# Fitting a minibinder to a Vulcanisaeta rhodanese-like protein

A tryptophan on one of the target's helices was the landmark of this site, a broad aromatic surface with acidic and basic side chains nearby. The target was a rhodanese-like domain-containing protein from Vulcanisaeta, and the sequence used may represent one domain of it.

Target sequence: MLGTSDVEIDHVPENAVVIDLRSRSEYEAWHYPGAVNVDVDELVSTAEAMGRDKVYVLYCSRGLSSRWGALELRRLGFKAFSIDINRLRRSS

Starting minibinder, 64 residues: MSERELIEEGYRQFARIWLKKQSKGEPFTDEDYRDWKFFRNALKRAGASEEEIKELFEEVKRQQ

The two are predicted to dock like this:
């Protein structure tokens, strides 16, 4: 995996903004408690609106959008990580 | 490796998945379209033109 291993995190830090990049129907079927459903097209604008003082934790289904999305947010000055959705489902 | 080059590698990974599904006749899913939207927008923000994005995809296709 090129260039994304340092964005991966194995737990949700306290007070993190958790972002679910999946479809609305996937989100409504189940989501990590408190996660905000955000379309990938709106990821950057959402983070800009919420601020750079937050820590963002992203997840999706297979990890492509969430890993590269976290990298992109970091390059824009945000604190961001990606988490494997399967770690979150176990914590239900 | 530059920011743009890292995003390009992510797009190539996406393209390989897409082309493999296409070659097998597998249906594209919401996740496939979501990843497509994500990488195209990320490449544009990193300064890639539509022509450059198209060429990246075609390069992967030629390697199949």
């Amino acid at each position: 995996m090129l260039g994304t291993s340092d964005v991966e995190i194995d737990h949700v830090p306290e007070n993190a903004v958790v972002i679910d990049l999946r479809s609305r129907s996937e989100y409504e079927a189940w989501h990590y408690p408190g996660a905000v459903n955000v379309d990938v097209d709106e990821l950057v604008s959402t983070a800009e609106a919420m601020g750079r003082d937050k820590v963002y934790v992203l997840y999706c289904s297979r990890g492509l959008s969430s890993r590269w999305g976290a990298l992109e947010l970091r390059r824009l000055g945000f604190k961001a990580f990606s988490i494997d959705i399967n770690r979150l489902r176990r914590s239900s | 490796m530059s920011e743009r080059e890292l995003i390009e590698e992510g797009y190539r990974q996406f393209a390989r998945i897409w082309l493999k599904k296409q070659s097998k006749g597998e249906p594209f899913t919401d996740e496939d379209y979501r990843d497509w939207k994500f990488f195209r927008n990320a490449l544009k923000r990193a300064g890639a033109s539509e022509e450059e994005i198209k060429e990246l995809f075609e390069e992967v296709k030629r390697q199949q």

No affinity experiment supports the verdicts that follow, and structures and outcomes alike are predictions.

In the starting model, the target's tryptophan, Trp68, met Leu6 from the binder's first helix and Phe38 and Phe39 from its second. Binder Glu31, Asp32 and Asp35 gathered around target Arg62, while binder Arg34, Lys37 and Arg45 paired with the target's acidic residues. Each round altered the best design so far and was judged against it.

## Round 1: D35H

D35H, in the binder's second helix, was predicted to diminish binding and was dropped. Asp35 had formed a salt bridge with target Arg62, rested against Leu64 and hydrogen-bonded to Ser65. Histidine kept a hydrogen bond to the serine but lost the other partners, suggesting that a polar group was no substitute for a negative charge here.

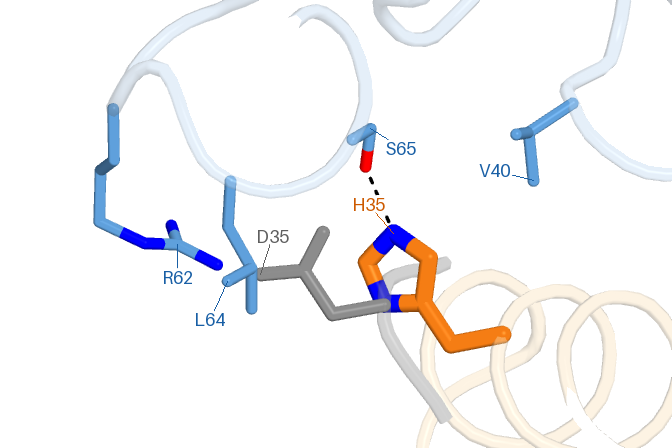
D35H beside target Arg62, Leu64 and Ser65, with the old side chain in gray, the new one in orange and target residues in blue. Each close-up shows one of several predicted models, with close polar atoms joined by dashes; the discussion ignores those that don't recur across predictions.

## Round 2: E31Y

The calculation strongly disfavored E31Y, and the second helix kept its glutamate. Glu31 had lain against target Ser61 and Arg62, engaging both the arginine's charge and its backbone. The tyrosine variant could not be placed reliably, so its contacts are unknown. Lost charge and added bulk are both plausible causes.

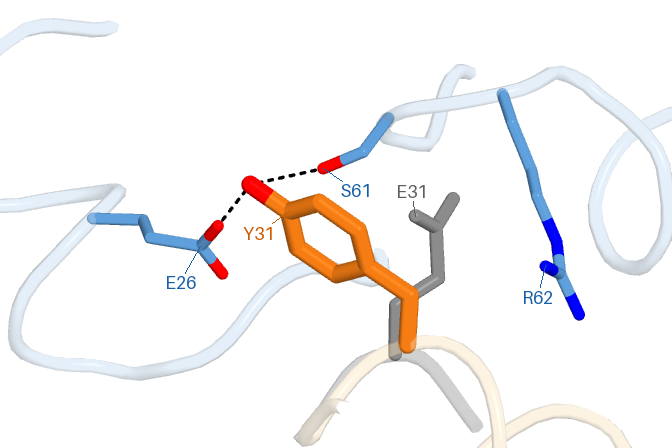
E31Y with target Glu26, Ser61 and Arg62.

## Round 3: D30T

D30T left predicted binding essentially unchanged and was not adopted. At this second-helix position, aspartate and threonine each only grazed target Ser23, so there was apparently little to gain or lose.

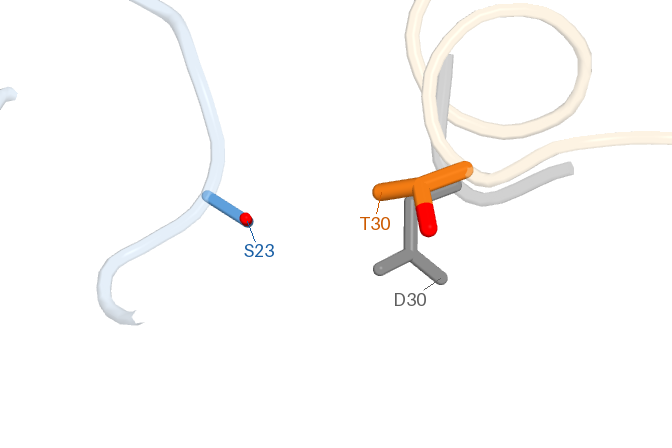
D30T near target Ser23.

## Round 4: F38L

F38L was disfavored by the calculation and discarded. From the second helix, Phe38 had pressed against target Val40, Trp68 and Gly69. Leucine still reached Val40 and Trp68 but touched Ser65 in place of Gly69. Glycine leaves a hollow on a helix surface, and the flat ring probably filled it better than the smaller, branched leucine.

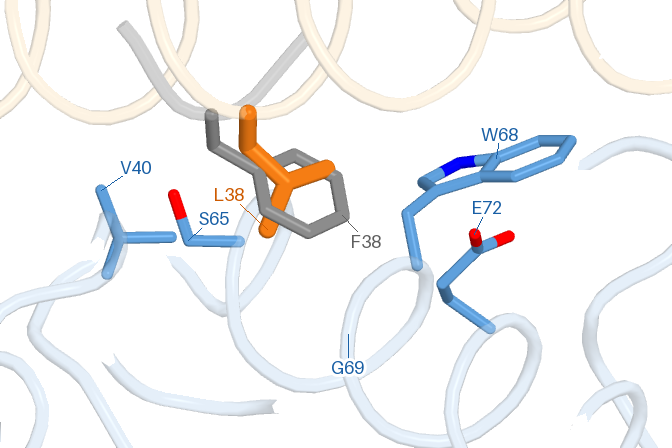
F38L among target Val40, Ser65, Trp68 and Gly69.

## Round 5: I7F

I7F, in the first helix, was predicted to boost binding and was carried forward. Isoleucine had scarcely reached target Trp68, whereas phenylalanine settled against both Trp68 and Glu72. The larger side chain probably closed a gap and covered more of the tryptophan's nonpolar surface.

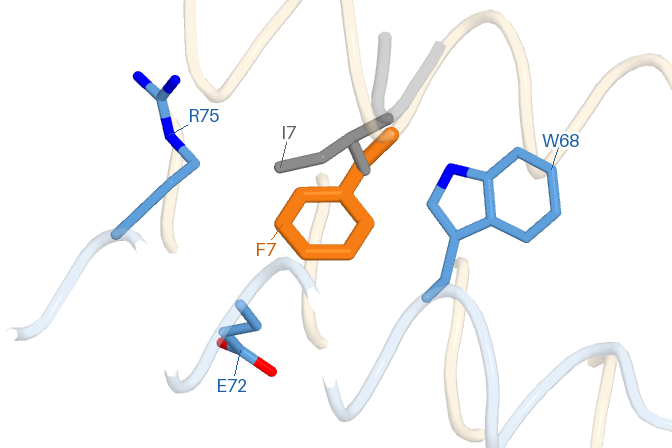
I7F with target Trp68, Glu72 and Arg75.

## Round 6: I17Y and N41R

Together, I17Y and N41R made no clear difference to predicted binding, and neither was kept. In the first helix, Ile17 had touched target Leu64, while tyrosine leaned on target Arg62 and hydrogen-bonded to it. In the second, Asn41 had hydrogen-bonded to target Asp41. Arginine lay against that aspartate, bonded to the backbone of target Val40 and formed a salt bridge with Glu72. The added polar contacts brought no net benefit, although one change may have masked the other.

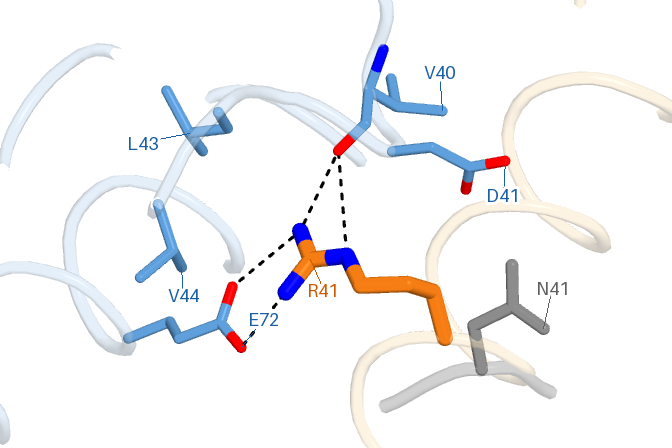
N41R with target Val40, Asp41 and Glu72.

## Round 7: D32Y

D32Y was predicted to diminish binding sharply and was rejected. Asp32, in the second helix, had formed a salt bridge with target Arg62, and the tyrosine variant yielded no trustworthy bound arrangement. As at binder position 31, a bulky neutral ring seemed a poor replacement for a carboxylate beside this arginine.

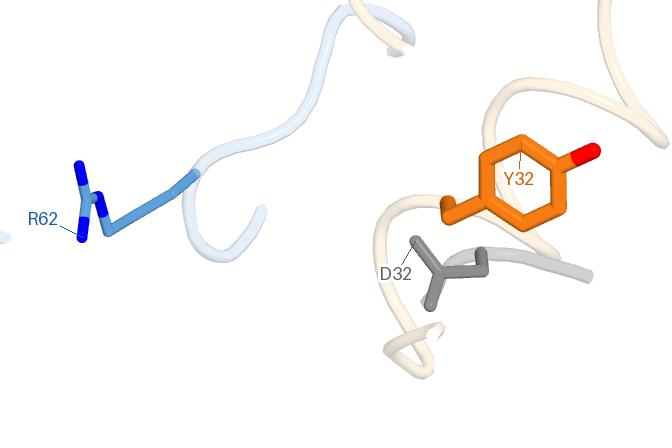
D32Y beside target Arg62.

## Round 8: I17E

The calculation heavily disfavored I17E, so isoleucine stayed. Ile17 had packed against target Leu64, which glutamate hardly reached, although binder Gln13 and Phe14 gained contact with it. Binder Glu31 also lost a hydrogen bond to the backbone of target Ser61. A charge may have been costly so near a nonpolar patch and the binder's own acidic cluster, where uncharged tyrosine had been tolerated as part of a pair.

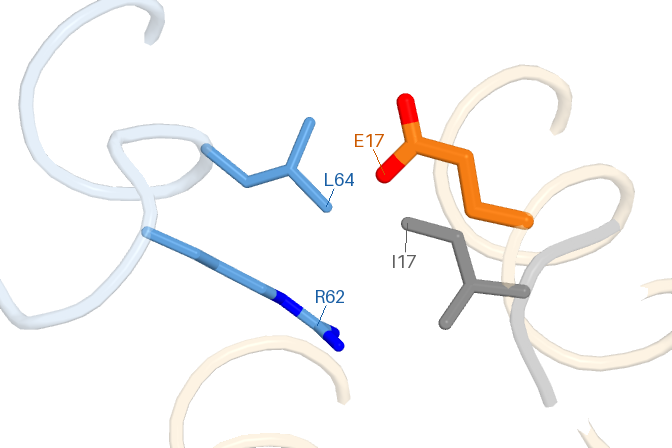
I17E with target Arg62 and Leu64.

## Round 9: E3D

E3D, early in the first helix, was favored by the calculation and joined the best design so far. Glu3 had touched target Arg75 but sat close to the like charge of target Glu72. The shorter aspartate kept the contact, added a salt bridge to Arg75 and avoided Glu72. Relief of repulsion and the new ion pair may both have helped.

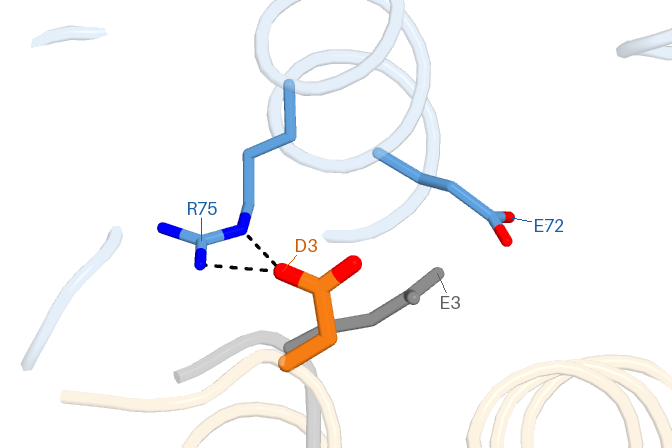
E3D with target Glu72 and Arg75.

## Round 10: S2Q

S2Q, in the binder's opening loop, was predicted to diminish binding and was set aside. Both side chains merely brushed target Arg75. Binder Phe14 lost contact with target Leu64, but the local contacts offered no explanation.

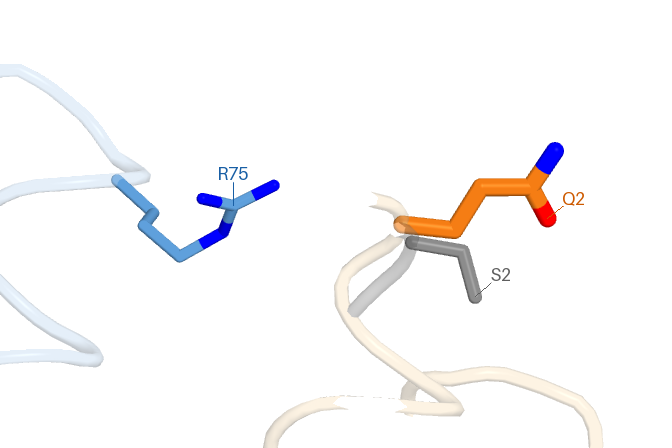
S2Q near target Arg75.

## Round 11: L6Q

The calculation disfavored L6Q, and leucine remained. Leu6 had stretched across target Trp68, Leu71 and Arg75. Glutamine exchanged that packing for a hydrogen bond to Arg75, while binder Met1 lost its backbone hydrogen bond to the same residue. The new polar contact apparently could not repay the lost nonpolar cover.

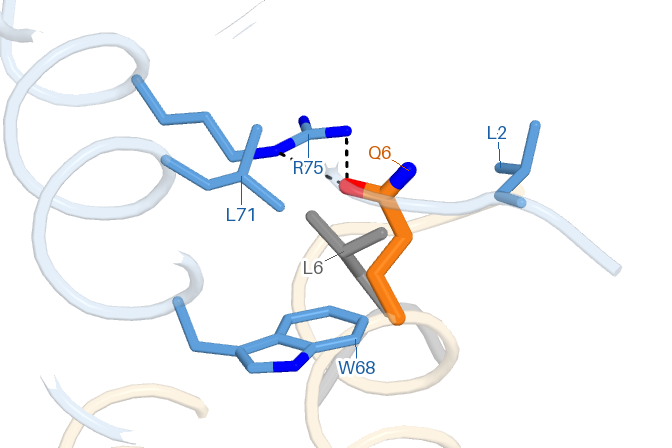
L6Q with target Trp68, Leu71 and Arg75.

## Round 12: L6F

L6F was predicted to diminish binding and was not retained. Phenylalanine kept all of leucine's partners and also reached target Leu2, although binder Phe14 parted from target Leu64. These contacts did not clearly account for the result; the rigid ring may simply have fitted less comfortably.

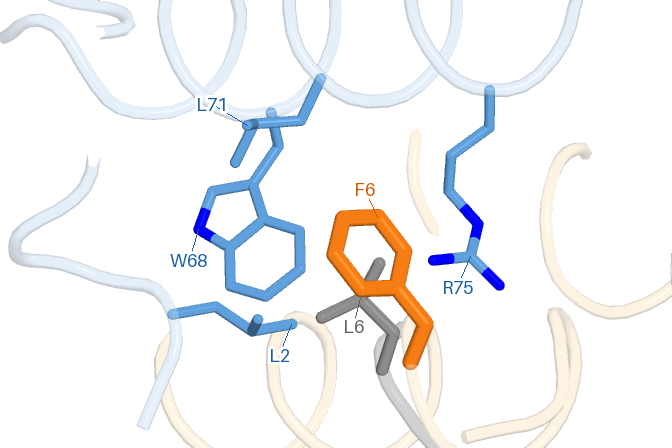
L6F among target Leu2, Trp68, Leu71 and Arg75.

## Round 13: S2P

S2P was disfavored by the calculation and went no further. Proline, like serine, made only glancing contact with target Arg75, so the interface gave no reason. Serine often caps the start of a helix, and losing such a role would fit both the proline and glutamine results, though this remains conjecture.

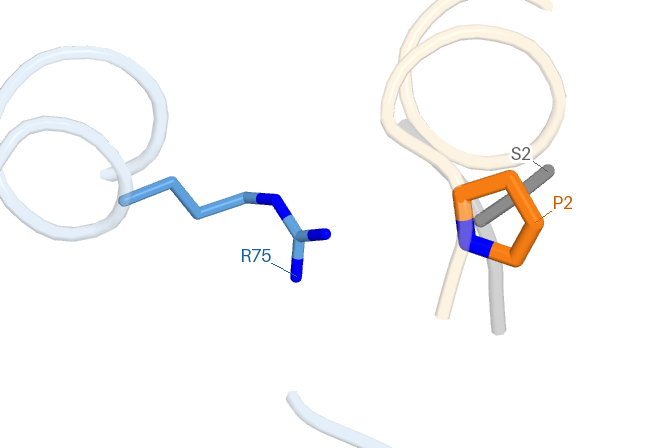
S2P near target Arg75.

## Round 14: F38R

F38R was predicted to diminish binding greatly, and phenylalanine was retained. Arginine touched target Val40 and Ser65 and formed a salt bridge with Glu72, but gave up the ring's contacts with Trp68 and Gly69. Alongside the milder setback with leucine, this suggested that nonpolar packing against the tryptophan was worth more here than an ion pair.

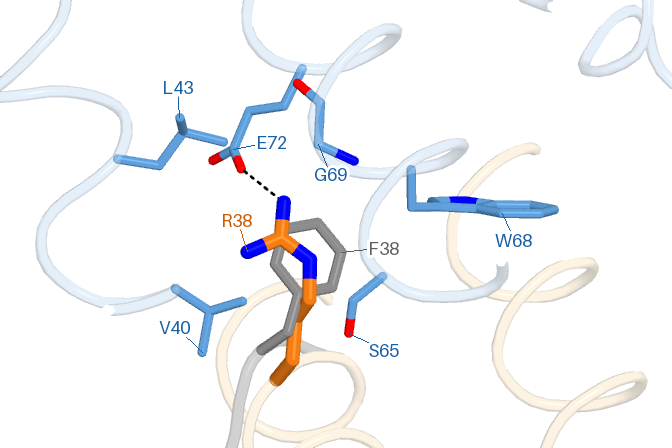
F38R with target Val40, Ser65, Trp68, Gly69 and Glu72.

## Round 15: L6Y

The calculation strongly disfavored L6Y, which was dropped. Tyrosine preserved leucine's packing partners, and its backbone hydrogen-bonded to target Trp68. Farther away, binder Asp35 lost its bond to the backbone of target Ser65, and binder Lys37 lost contact with target Val40. Since phenylalanine had also fared poorly, a ring at position 6 may have disturbed how the binder sat.

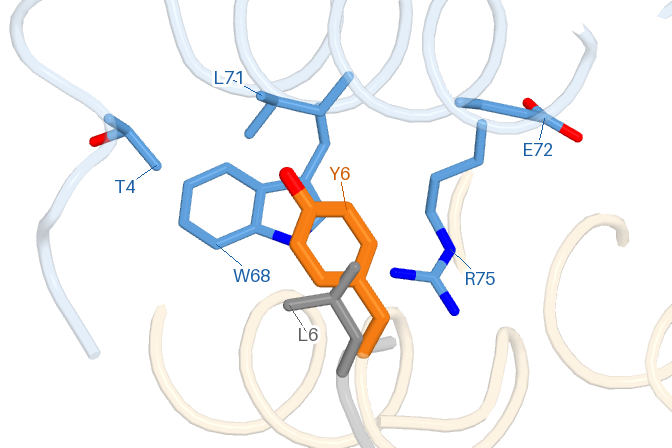
L6Y with target Trp68, Leu71, Glu72 and Arg75.

## Round 16: R34T

R34T, in the second helix, was predicted to boost binding and was adopted. Arg34 had hydrogen-bonded to the backbone of target Leu21, lain against Arg22 and Val40, and paired with Glu26. Threonine only skimmed the surface. Binder Asp30, however, now packed against target Ser23 and hydrogen-bonded to it, despite approaching the like charge of Glu26. The smaller residue may have let this end of the helix settle, or spared the cost of immobilizing a long, charged side chain.

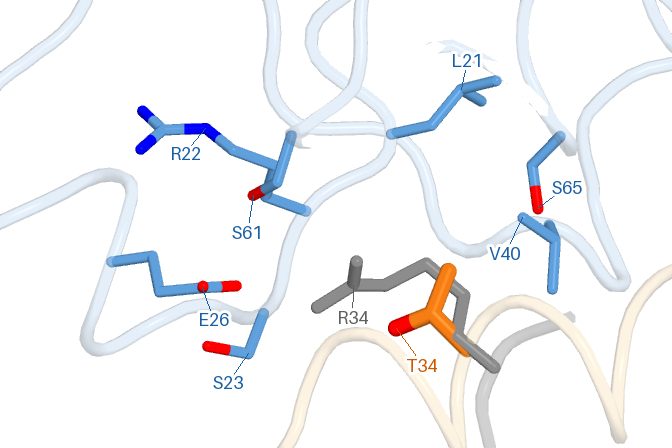
R34T among target Leu21, Arg22, Ser23, Glu26 and Val40.

## Round 17: L6Y and D35P

The pairing of L6Y with D35P was heavily disfavored by the calculation, and both were discarded. Leu6 had covered target Trp68, Leu71 and Arg75, and Asp35 had engaged target Arg62, Leu64 and Ser65. No dependable placement emerged for the variant. Proline removes the carboxylate and tends to disrupt helices, but L6Y had already fared badly alone, so proline's share could not be separated.

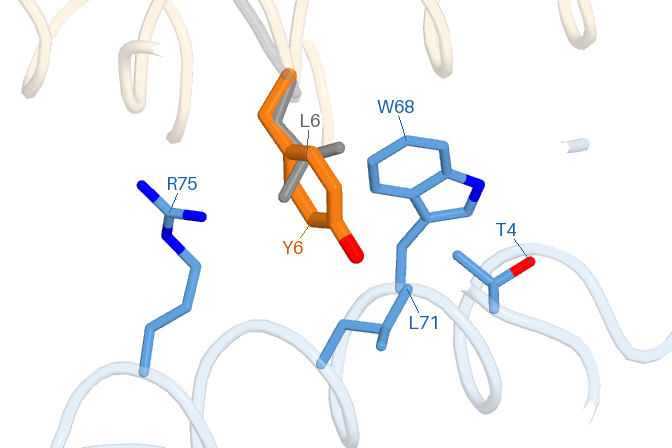
L6Y with target Thr4, Trp68, Leu71 and Arg75.

## Round 18: D3M and R40T

The calculation favored D3M combined with R40T, and both were carried forward. Methionine gave up aspartate's salt bridge to target Arg75 but lay along both Glu72 and Arg75, whose side chains offer nonpolar stems. Like Asp3, it avoided the original glutamate's apparent repulsion. Position 40, in the second helix, made no lasting target contact as either residue, and binder Asp30 gained packing against target Glu26. Neither change was tested alone, so the credit belonged to the pair.

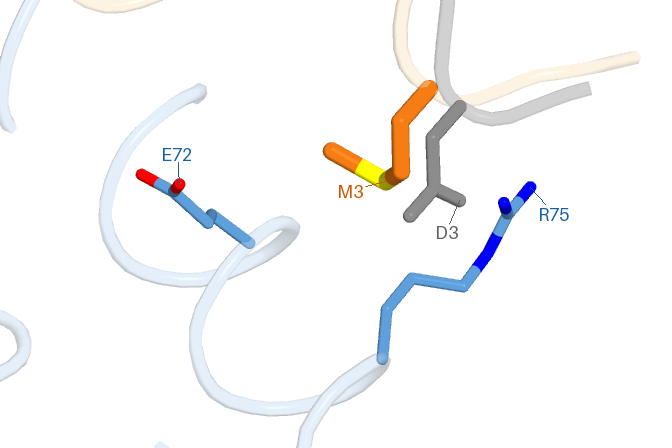
D3M with target Glu72 and Arg75.

## Round 19: T29D

The calculation was largely indifferent to T29D, and it was not kept. Neither residue at this binder loop position made a stable contact with the target, consistent with the neutral result.

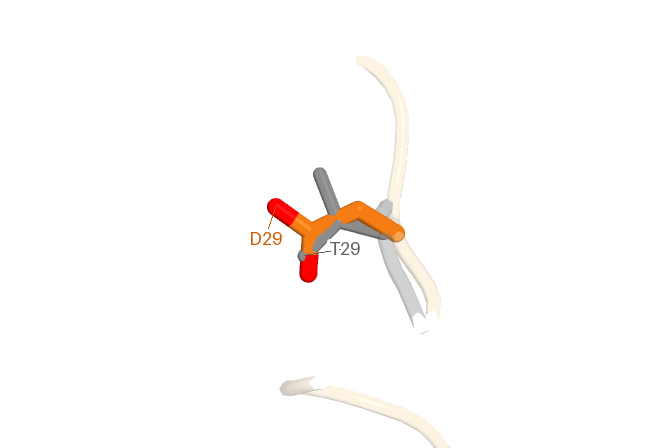
T29D, with no target residue near enough to be drawn.

## The resulting design

The best design overall came from round 18 and carried E3M (by way of aspartate), I7F, R34T and R40T. The calculation favored it by a wide margin over the start, and its interface was predicted with confidence.

Final sequence: MSMRELFEEGYRQFARIWLKKQSKGEPFTDEDYTDWKFFTNALKRAGASEEEIKELFEEVKRQQ

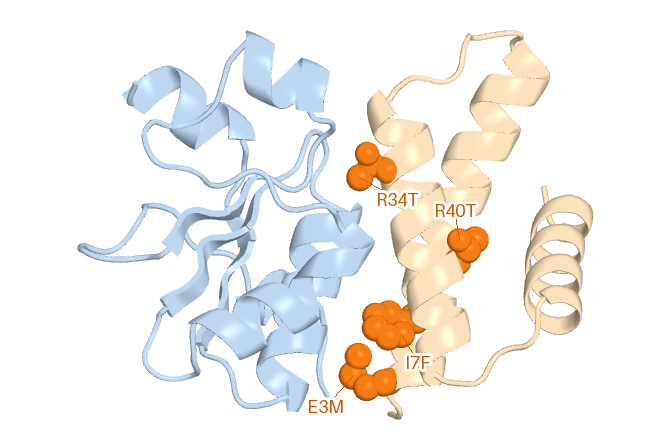
The final complex, with the target in pale blue, the binder in pale orange and side chains that differ from the start as orange spheres.

## What this target wants from a binder

The predictions favored close nonpolar cover around target Trp68, supplied by binder Phe7, Phe38 and the untested Phe39. Size preferences were local: phenylalanine beat the smaller aliphatic residues at positions 7 and 38, but leucine beat both rings at position 6. Polar replacements at binder positions 6 and 38 were disfavored even when they made new bonds, and glutamate fared badly at 17.

Around target Arg62, the predictions favored keeping the binder's acidic Glu31, Asp32 and Asp35 and avoiding rings in their place. Binder Lys37 and Arg45 supplied complementary charges to the target's acids, although neither was varied.

Elsewhere on the binder, the calculation preferred serine at position 2, a compact threonine over arginine at 34, and a residue at 3 that reached target Arg75 without bringing a negative charge near Glu72. Methionine there, accompanied by Thr40, fared best. Extra contacts alone were a poor guide to predicted binding.